Reading a nanobody interface on a LysM domain, mutation by mutation

The target is a LysM domain-containing protein from Schaalia, and the sequence used may be just one domain of it: MGAGALGLAIQPAAYDGPTVTKAVVSGDSVWSLAQNVKTDRSLEQVVADIERMNNVQGALQPGQRVLVPVR

The starting binder is a nanobody: DVQLVESGGGLVQPGGSLRLSCAYSGSTSGLESMDWYRQAPGKERELVAGIGPGDPDYADSTNYADSVKGRFTISRDSAKNTVYLQMNSLKPEDTAVYYCNAQLIRSKLMYSYWGQGTQVTVSS

Folding the sequences together gives this model.
């Protein structure tokens, strides 16, 4: 193991770029919204940003409005 | 800060009508939507209807759950900071506690504020 007995999690900086508001459609989740973001960042990073910005965990309801990173 | 007060719930027979009101107090800066949710016994809370921010340059955007389309109408009175849910052709399946919710964007975060709920009971 490359790290010592206690590994440190390095959290990426909070997303501070432009956002858009999307109305959720049936079948959407945080993961599906993240997949549609055009970015070089990992899917996990985009999911974390969406969850943080909207104070949600995965599940979304149709018609709910959510902030999504543009990039 | 932000407060939401629902009113207009009650007991009504099938086929009847009710109008719910949600009065908003507090700053409207960043207001993104005002929505009605409901939760029936033993079920998850679901979005019923929503209305957009009330921008004077644009018509209000509205959305509805499929189960209420054609029967429920959401509207806003911007002068009173009040959103209404007109519920027509009520069915026993509409029995639930109805909650008003406001979503606001501040500092690139979505904030959610909830009212205390108002009971709607549709029963003969």
């Amino acid at each position: 193991m490359g790290a010592g007995a206690l590994g440190l999690a390095i959290q990426p900086a909070a997303y501070d770029g432009p956002t858009v508001t999307k109305a959720v459609v049936s079948g959407d989740s945080v993961w599906s919204l993240a997949q549609n973001v055009k970015t070089d960042r990992s899917l996990e990073q985009v999911v974390a940003d969406i969850e943080r910005m909207n104070n949600v965990q995965g599940a979304l309801q149709p018609g709910q409005r959510v902030l999504v990173p543009v990039r | 800060d932000v407060q939401l007060v629902e009113s207009g719930g009650g007991l009504v027979q099938p086929g009847g009508s009710l109008r719910l009101s949600c009065a908003y107090s507090g700053s409207t800066s960043g207001l993104e939507s005002m929505d009605w949710y409901r939760q029936a016994p033993g079920k998850e809370r679901e979005l019923v209807a929503g209305i957009g921010p009330g921008d004077p340059d644009y018509a209000d955007s509205t959305n509805y759950a499929d189960s209420v389309k054609g029967r429920f109408t959401i509207s806003r009175d911007s002068a009173k900071n009040t959103v209404y849910l007109q519920m027509n052709s009520l069915k026993p399946e509409d029995t639930a506690v109805y909650y008003c919710n406001a979503q606001l964007i501040r500092s690139k975060l979505m904030y959610s504020y909830w009212g205390q709920g108002t009971q709607v009971t549709v029963s003969s």

Residues are numbered sequentially along each chain, not by an antibody scheme. Every structure and every effect on binding here is a computed estimate, and none has been measured.

The nanobody starts with its CDR3 loop against a target strand and a neighboring helix. Within that loop, Q103 and K108 hydrogen bond to the target's backbone, while I105, L109 and M110 make nonpolar contacts. From CDR1, E32 rests against the target's T21 and R65. Framework residues R45 and L47 hydrogen bond through backbone to the target's Q61, and framework S61 bonds to its R65. Each round mutates the best design so far, called the template, and is compared with it.

Round 1 changes L to R at position 109, where the binder's leucine rests on the target's helix residue M53. How does a positive charge fare here?

Prediction: The mutation is expected to hurt and is dropped. The arginine lies against the target's R52, so it probably trades a nonpolar contact for repulsion between like charges. A new hydrogen bond from binder E32 to target T21 does not compensate.

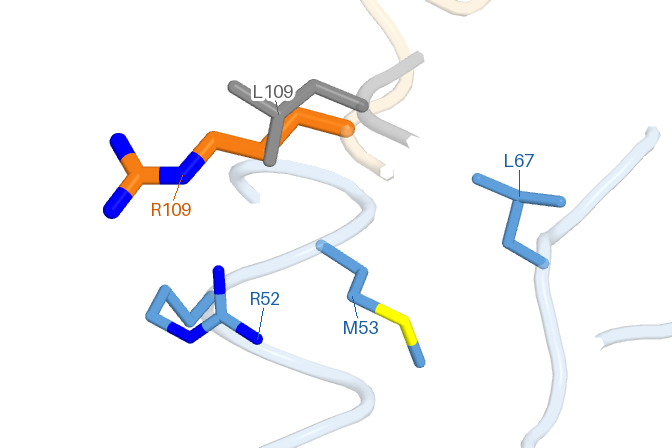
L to R at position 109 near target R52, M53 and L67, with the old side chain gray, the new one orange and target residues blue. Throughout, dashed lines are the polar contacts of just the one model drawn; the discussion ignores those that don't recur across predictions.

Round 2 combines G to Y at position 52, in CDR2, with L to I at position 109. The glycine only grazes target R65, and the leucine contacts target M53. What does the pair do?

Prediction: The modelled interface improves, and both mutations enter the template. The tyrosine lies against R65, plausibly supplying surface that glycine lacks, while isoleucine keeps the M53 contact. Binder Y37 gains a hydrogen bond to the backbone of target Q64, and binder Q103 settles against R65, although the bonds from framework R45 and S61 disappear. This round alone cannot divide the credit.

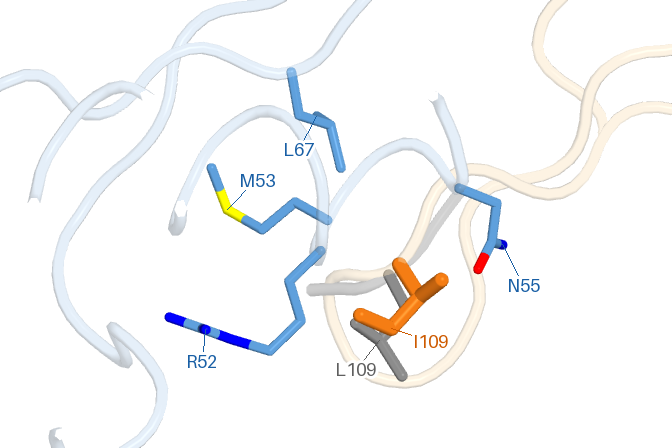
L to I at position 109, with target R52, M53, N55 and L67.

Round 3 tries Y to F at position 52 and I to L at position 105, residues that touch target R65 and L67, respectively. Do these close relatives behave differently?

Prediction: The pair is disfavored by the calculation and set aside. Both replacements keep their partners, and binder S33 comes against R65, but binder M110 loses touch with target V66. The missing hydroxyl or the shifted branch could be responsible; the contacts do not say which.

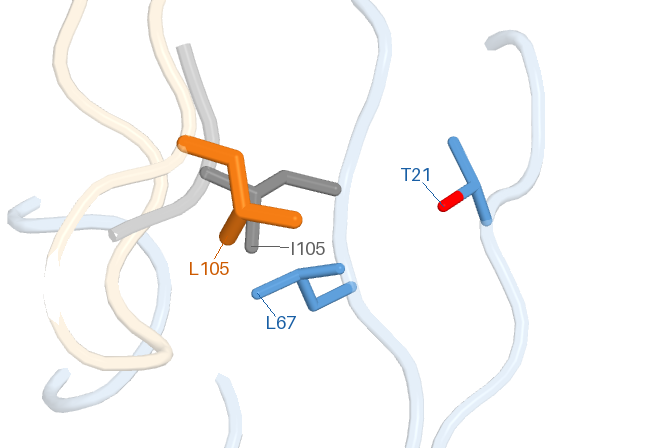
I to L at position 105, with target T21 and L67.

Round 4 changes M to T at position 110. This methionine lies against the target's N54, R65, V66 and L67, pairs backbone to backbone with its M53, and makes a backbone hydrogen bond to its N55. What follows from a shorter, branched side chain?

Prediction: The modelled interface deteriorates sharply, with no reliable placement of the nanobody, so methionine stays. Threonine probably cannot reach across from the target's helix to its strand.

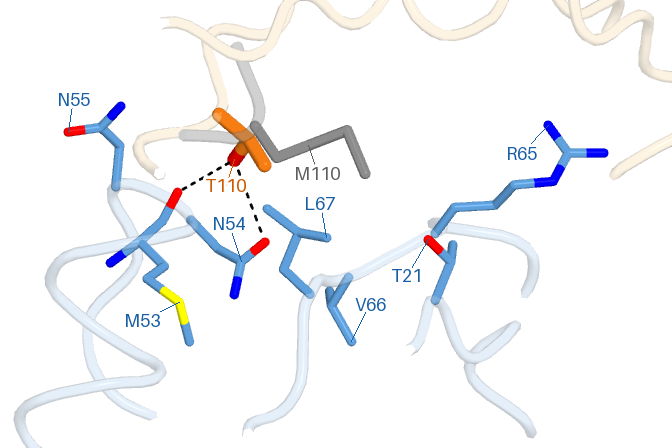
M to T at position 110, with target M53, N54, R65, V66 and L67.

Round 5 changes S to I at position 33, a CDR1 residue that just brushes target R65. What does added nonpolar bulk do?

Prediction: It is predicted to destabilize the complex severely and is rejected. No trustworthy arrangement emerges. Crowding beside R65 or distortion of CDR1 may be the cause, which the serine's faint contact would hardly suggest.

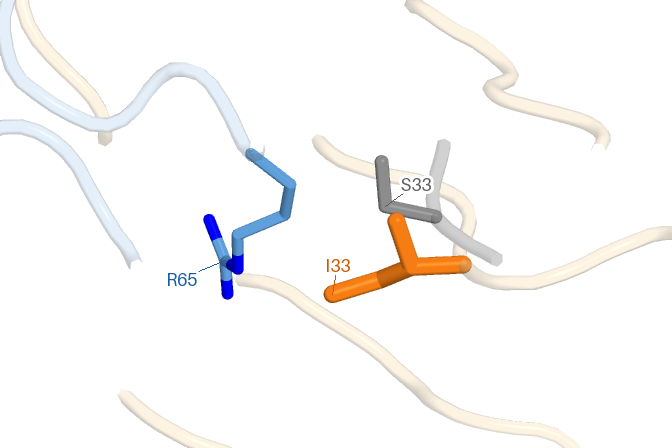
S to I at position 33, with target R65.

Round 6 changes M to N at position 110, where methionine bridges target N54 and the R65 to L67 strand. How does a polar amide compare?

Prediction: Predicted affinity decreases steeply, the docking becomes uncertain, and the template stands. Asparagine, like threonine, is shorter and more polar than methionine, and likely leaves this space poorly filled.

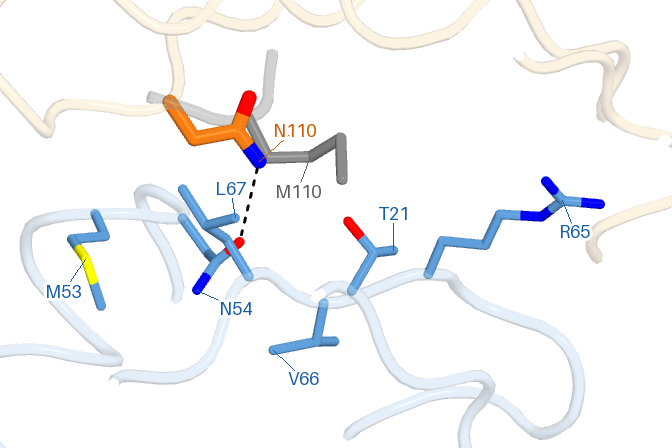
M to N at position 110, with target M53, N54, R65, V66 and L67.

Round 7 changes M to Y at position 110, again replacing the contacts with target N54 and R65 to L67. What about a large ring?

Prediction: This is expected to hurt badly and is discarded, with no dependable binding geometry. Since larger and smaller residues both fare poorly, the site seems to need methionine's slender, flexible shape.

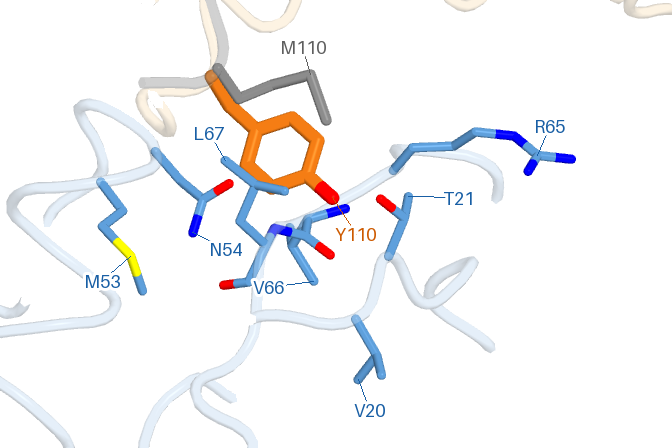
M to Y at position 110, overlaid on the template's pose, with target M53, N54 and R65 to L67.

Round 8 changes Q to D at position 103. The glutamine lies along target R65 and hydrogen bonds to its backbone. How does an acid fare near that arginine?

Prediction: The calculation strongly disfavors it and cannot settle on a complex, so glutamine remains. Aspartate is shorter and cannot donate a side-chain hydrogen bond, so it probably loses the backbone link. A nearby opposite charge is apparently not enough.

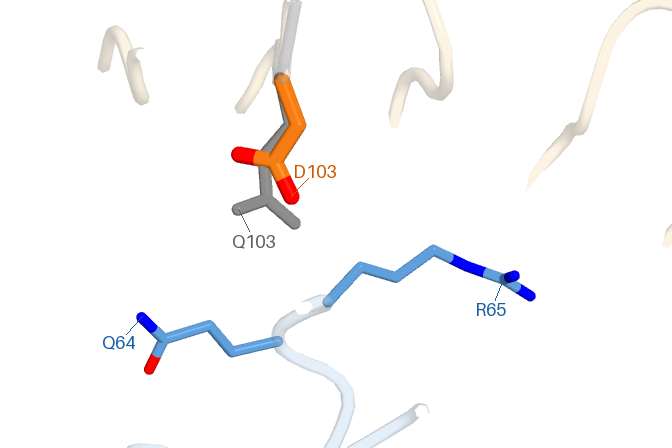
Q to D at position 103, overlaid on the template's pose, with target Q64 and R65.

Round 9 changes K to R at position 108, where the template's lysine hydrogen bonds to the backbone of target D16. Does the kind of positive group matter?

Prediction: Predicted affinity increases, and R108 joins the template. The arginine lies against D16 and bonds to the backbone of target G17. Its broad, flat tip may let it cover this acidic loop and hydrogen bond at once.

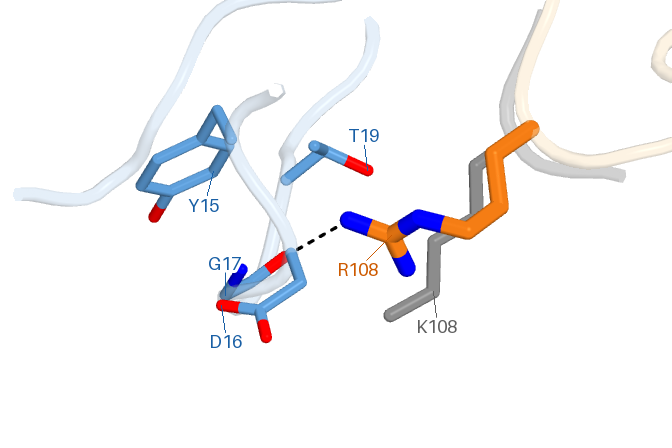
K to R at position 108, with target Y15, D16, G17 and T19.

Round 10 changes Q to Y at position 103, replacing the glutamine that bonds to the backbone of target R65. What does an aromatic side chain bring?

Prediction: The modelled interface deteriorates, and the mutation is dropped. Tyrosine touches target Q64 and R65, binder D35 forms a salt bridge with R65, and binder E32 bonds to target T21. However, the bond to the R65 backbone goes, as does the one from binder M110 to target N55. Those bonds seem to outweigh the additions.

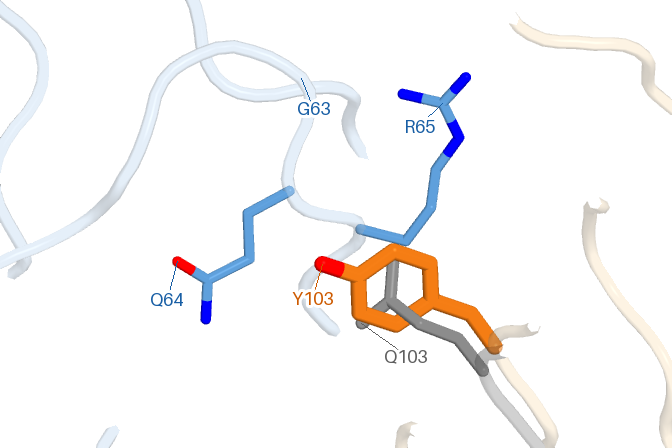
Q to Y at position 103, with target G63, Q64 and R65.

Round 11 changes I to L at position 109, restoring the starting residue against target M53. What difference does the branching make?

Prediction: Predicted affinity is essentially unchanged, and the template keeps isoleucine. Leucine also contacts M53, although binder M110 loses its bond to target N55. Either nonpolar residue appears to serve, which suggests that the gain in round 2 came mainly from position 52.

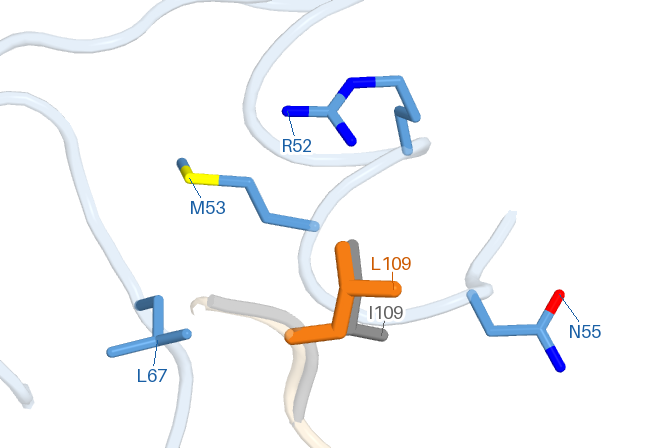
I to L at position 109, with target R52, M53, N55 and L67.

Round 12 changes Y to R at position 111, a CDR3 tyrosine at the fringe of target N55. What happens at this edge?

Prediction: The mutation is predicted to destabilize the complex and is not kept. Arginine finds no lasting partner, and the hydrogen bonds from binder Y37 to target Q64 and from binder M110 to target N55 vanish. The tyrosine may help by positioning its neighbors.

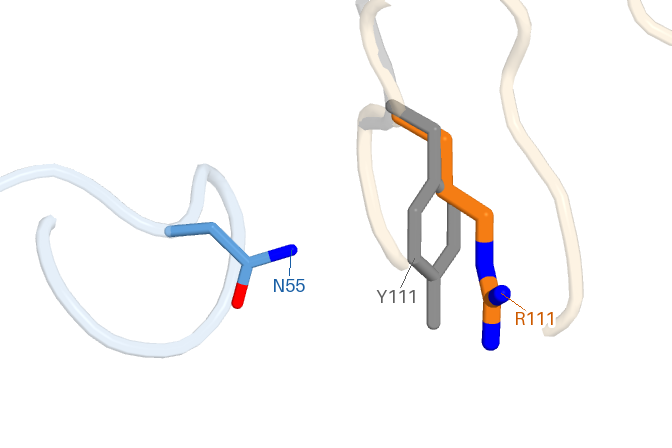
Y to R at position 111, with target N55.

Round 13 pairs M to F at position 110 with Y to G at position 111. The methionine now contacts target N54, R65 and L67, and the tyrosine skims target N55. What comes of moving the ring along by one residue?

Prediction: The pair is expected to hurt greatly, yields no credible complex, and is rejected. Phenylalanine may fit poorly and glycine may loosen the loop, but their effects cannot be separated.

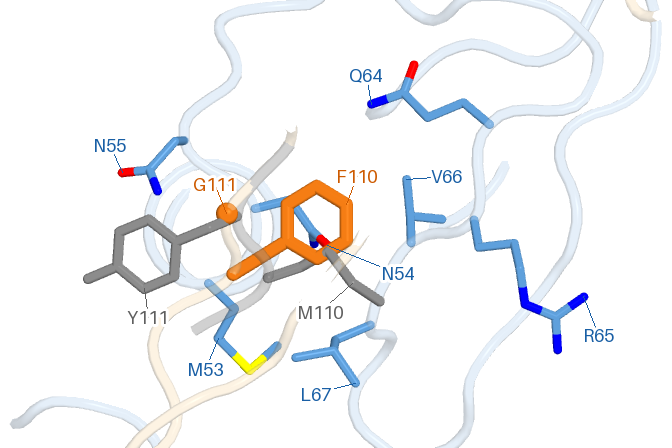
M to F at position 110 and Y to G at position 111, overlaid on the template's pose, with target M53 to N55 and Q64 to L67.

Round 14 changes Y to E at position 52, where the binder's ring rests on target R65. How does a negative charge compare?

Prediction: Glutamate is predicted to stabilize the complex and enters the template. It keeps contact with R65 and adds a salt bridge, while binder D35 also pairs with that arginine and binder S33 moves against it. Glutamate likely offers both the reach to touch R65 and a complementary charge.

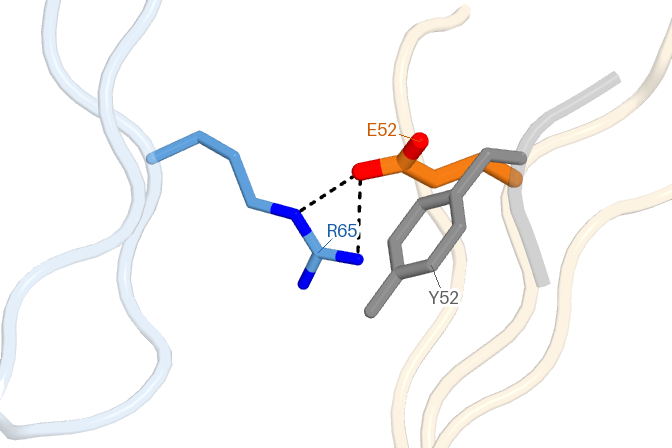
Y to E at position 52, with target R65.

Round 15 combines S to Y at position 33 with M to F at position 110. The serine sits against target R65, and the methionine against target N54, R65 and L67. What do two added rings do?

Prediction: Predicted affinity decreases drastically, the nanobody's position is unresolved, and neither mutation is kept. Added bulk has fared poorly at each position separately, so either could be responsible.

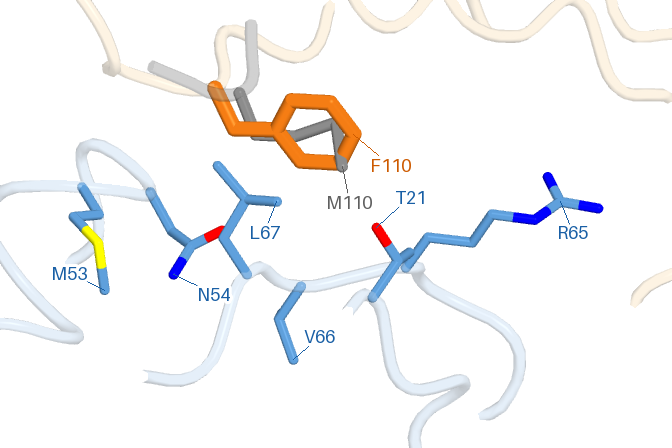
M to F at position 110, with target M53, N54, R65, V66 and L67.

Round 16 tries I to V at position 105 and R to Y at position 108. The isoleucine contacts target L67, and the arginine engages target D16 and G17. How does CDR3 respond?

Prediction: The pair is disfavored and left out. Valine still reaches L67, but tyrosine gives up the D16 loop and only skims target M53 and L67. Losing that loop is the likelier cause, though valine may contribute.

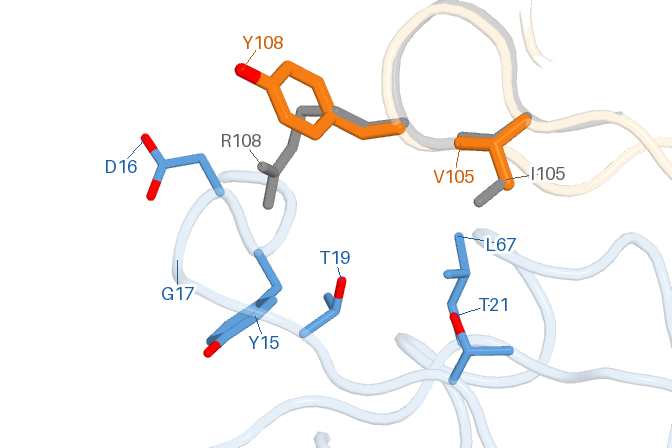
R to Y at position 108 and I to V at position 105, with target D16, G17, T21 and L67.

Round 17 changes S to P at position 33, where serine touches target R65. What is the effect of a small, rigid residue?

Prediction: Proline is expected to hurt, so serine stays. The R65 contact survives, leaving no obvious explanation at the interface. Proline may constrain the CDR1 backbone unfavorably.

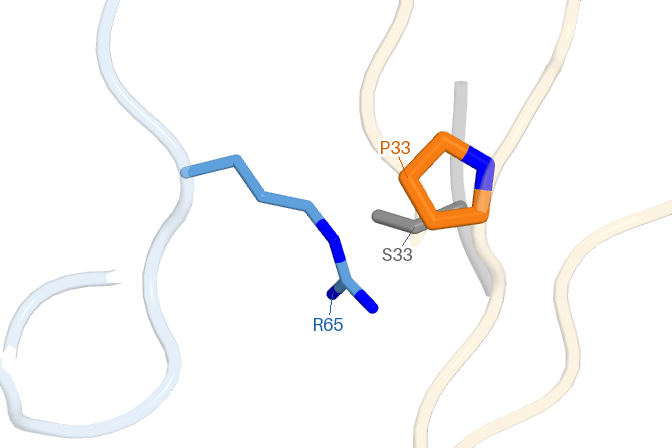
S to P at position 33, with target R65.

Round 18 combines Q to F at position 103 with I to H at position 105. The glutamine bonds to the backbone of target R65, and the isoleucine meets target L67. How do rings fare along this strand?

Prediction: The modelled interface deteriorates severely, no convincing arrangement remains, and both mutations are discarded. Phenylalanine cannot make glutamine's hydrogen bond, and histidine brings polarity to a nonpolar contact; either or both may matter.

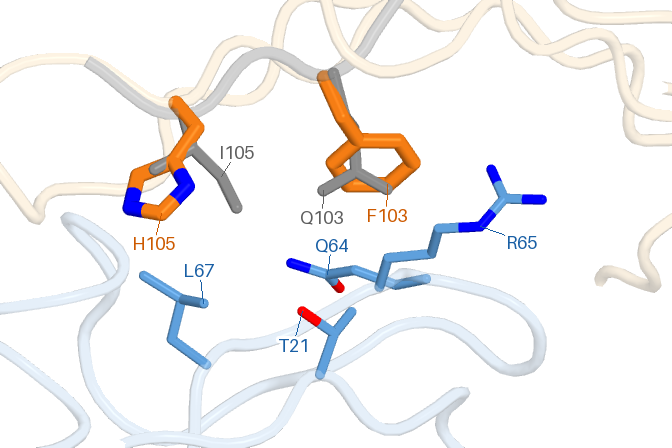
Q to F at position 103 and I to H at position 105, with target T21, Q64, R65 and L67.

The best design is the template from round 14, carrying G to E at position 52, K to R at position 108 and L to I at position 109. The calculation favors it far above the start and models its interface with confidence: DVQLVESGGGLVQPGGSLRLSCAYSGSTSGLESMDWYRQAPGKERELVAGIEPGDPDYADSTNYADSVKGRFTISRDSAKNTVYLQMNSLKPEDTAVYYCNAQLIRSRIMYSYWGQGTQVTVSS

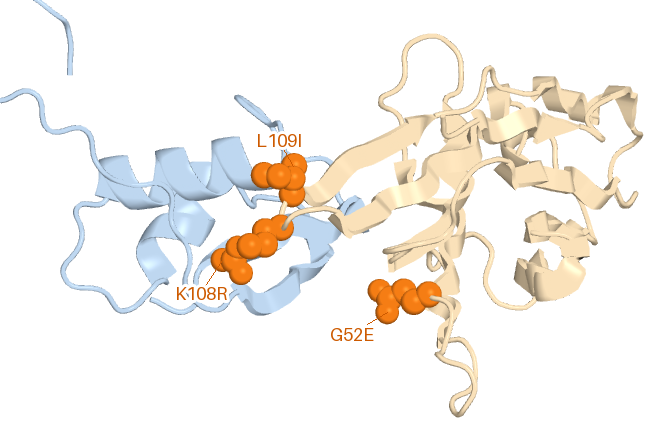
The final complex, with the target pale blue, the binder pale orange and side chains that differ from the start as orange spheres.

The predictions favor a binder that surrounds the target's R65, with acids at binder positions 35 and 52, a small serine at 33, and glutamine at 103 to hydrogen bond to the backbone. They favor slender methionine at 110 between the target's helix and strand, isoleucine or leucine at 109 against target M53, and arginine at 108 on the target's D16 and G17 loop. Isoleucine at 105 suits target L67, though its replacements were never tested alone. Tyrosine at 37 bonds to the target's Q64 backbone, and tyrosine at 111 seems to lend support.

The predictions argue against positive charge at 109 beside the target's R52, arginine at 111, bulk or proline at 33, and short polar or aromatic side chains at 110. They also disfavor giving up the backbone hydrogen bond at 103, whether for an acid or a ring.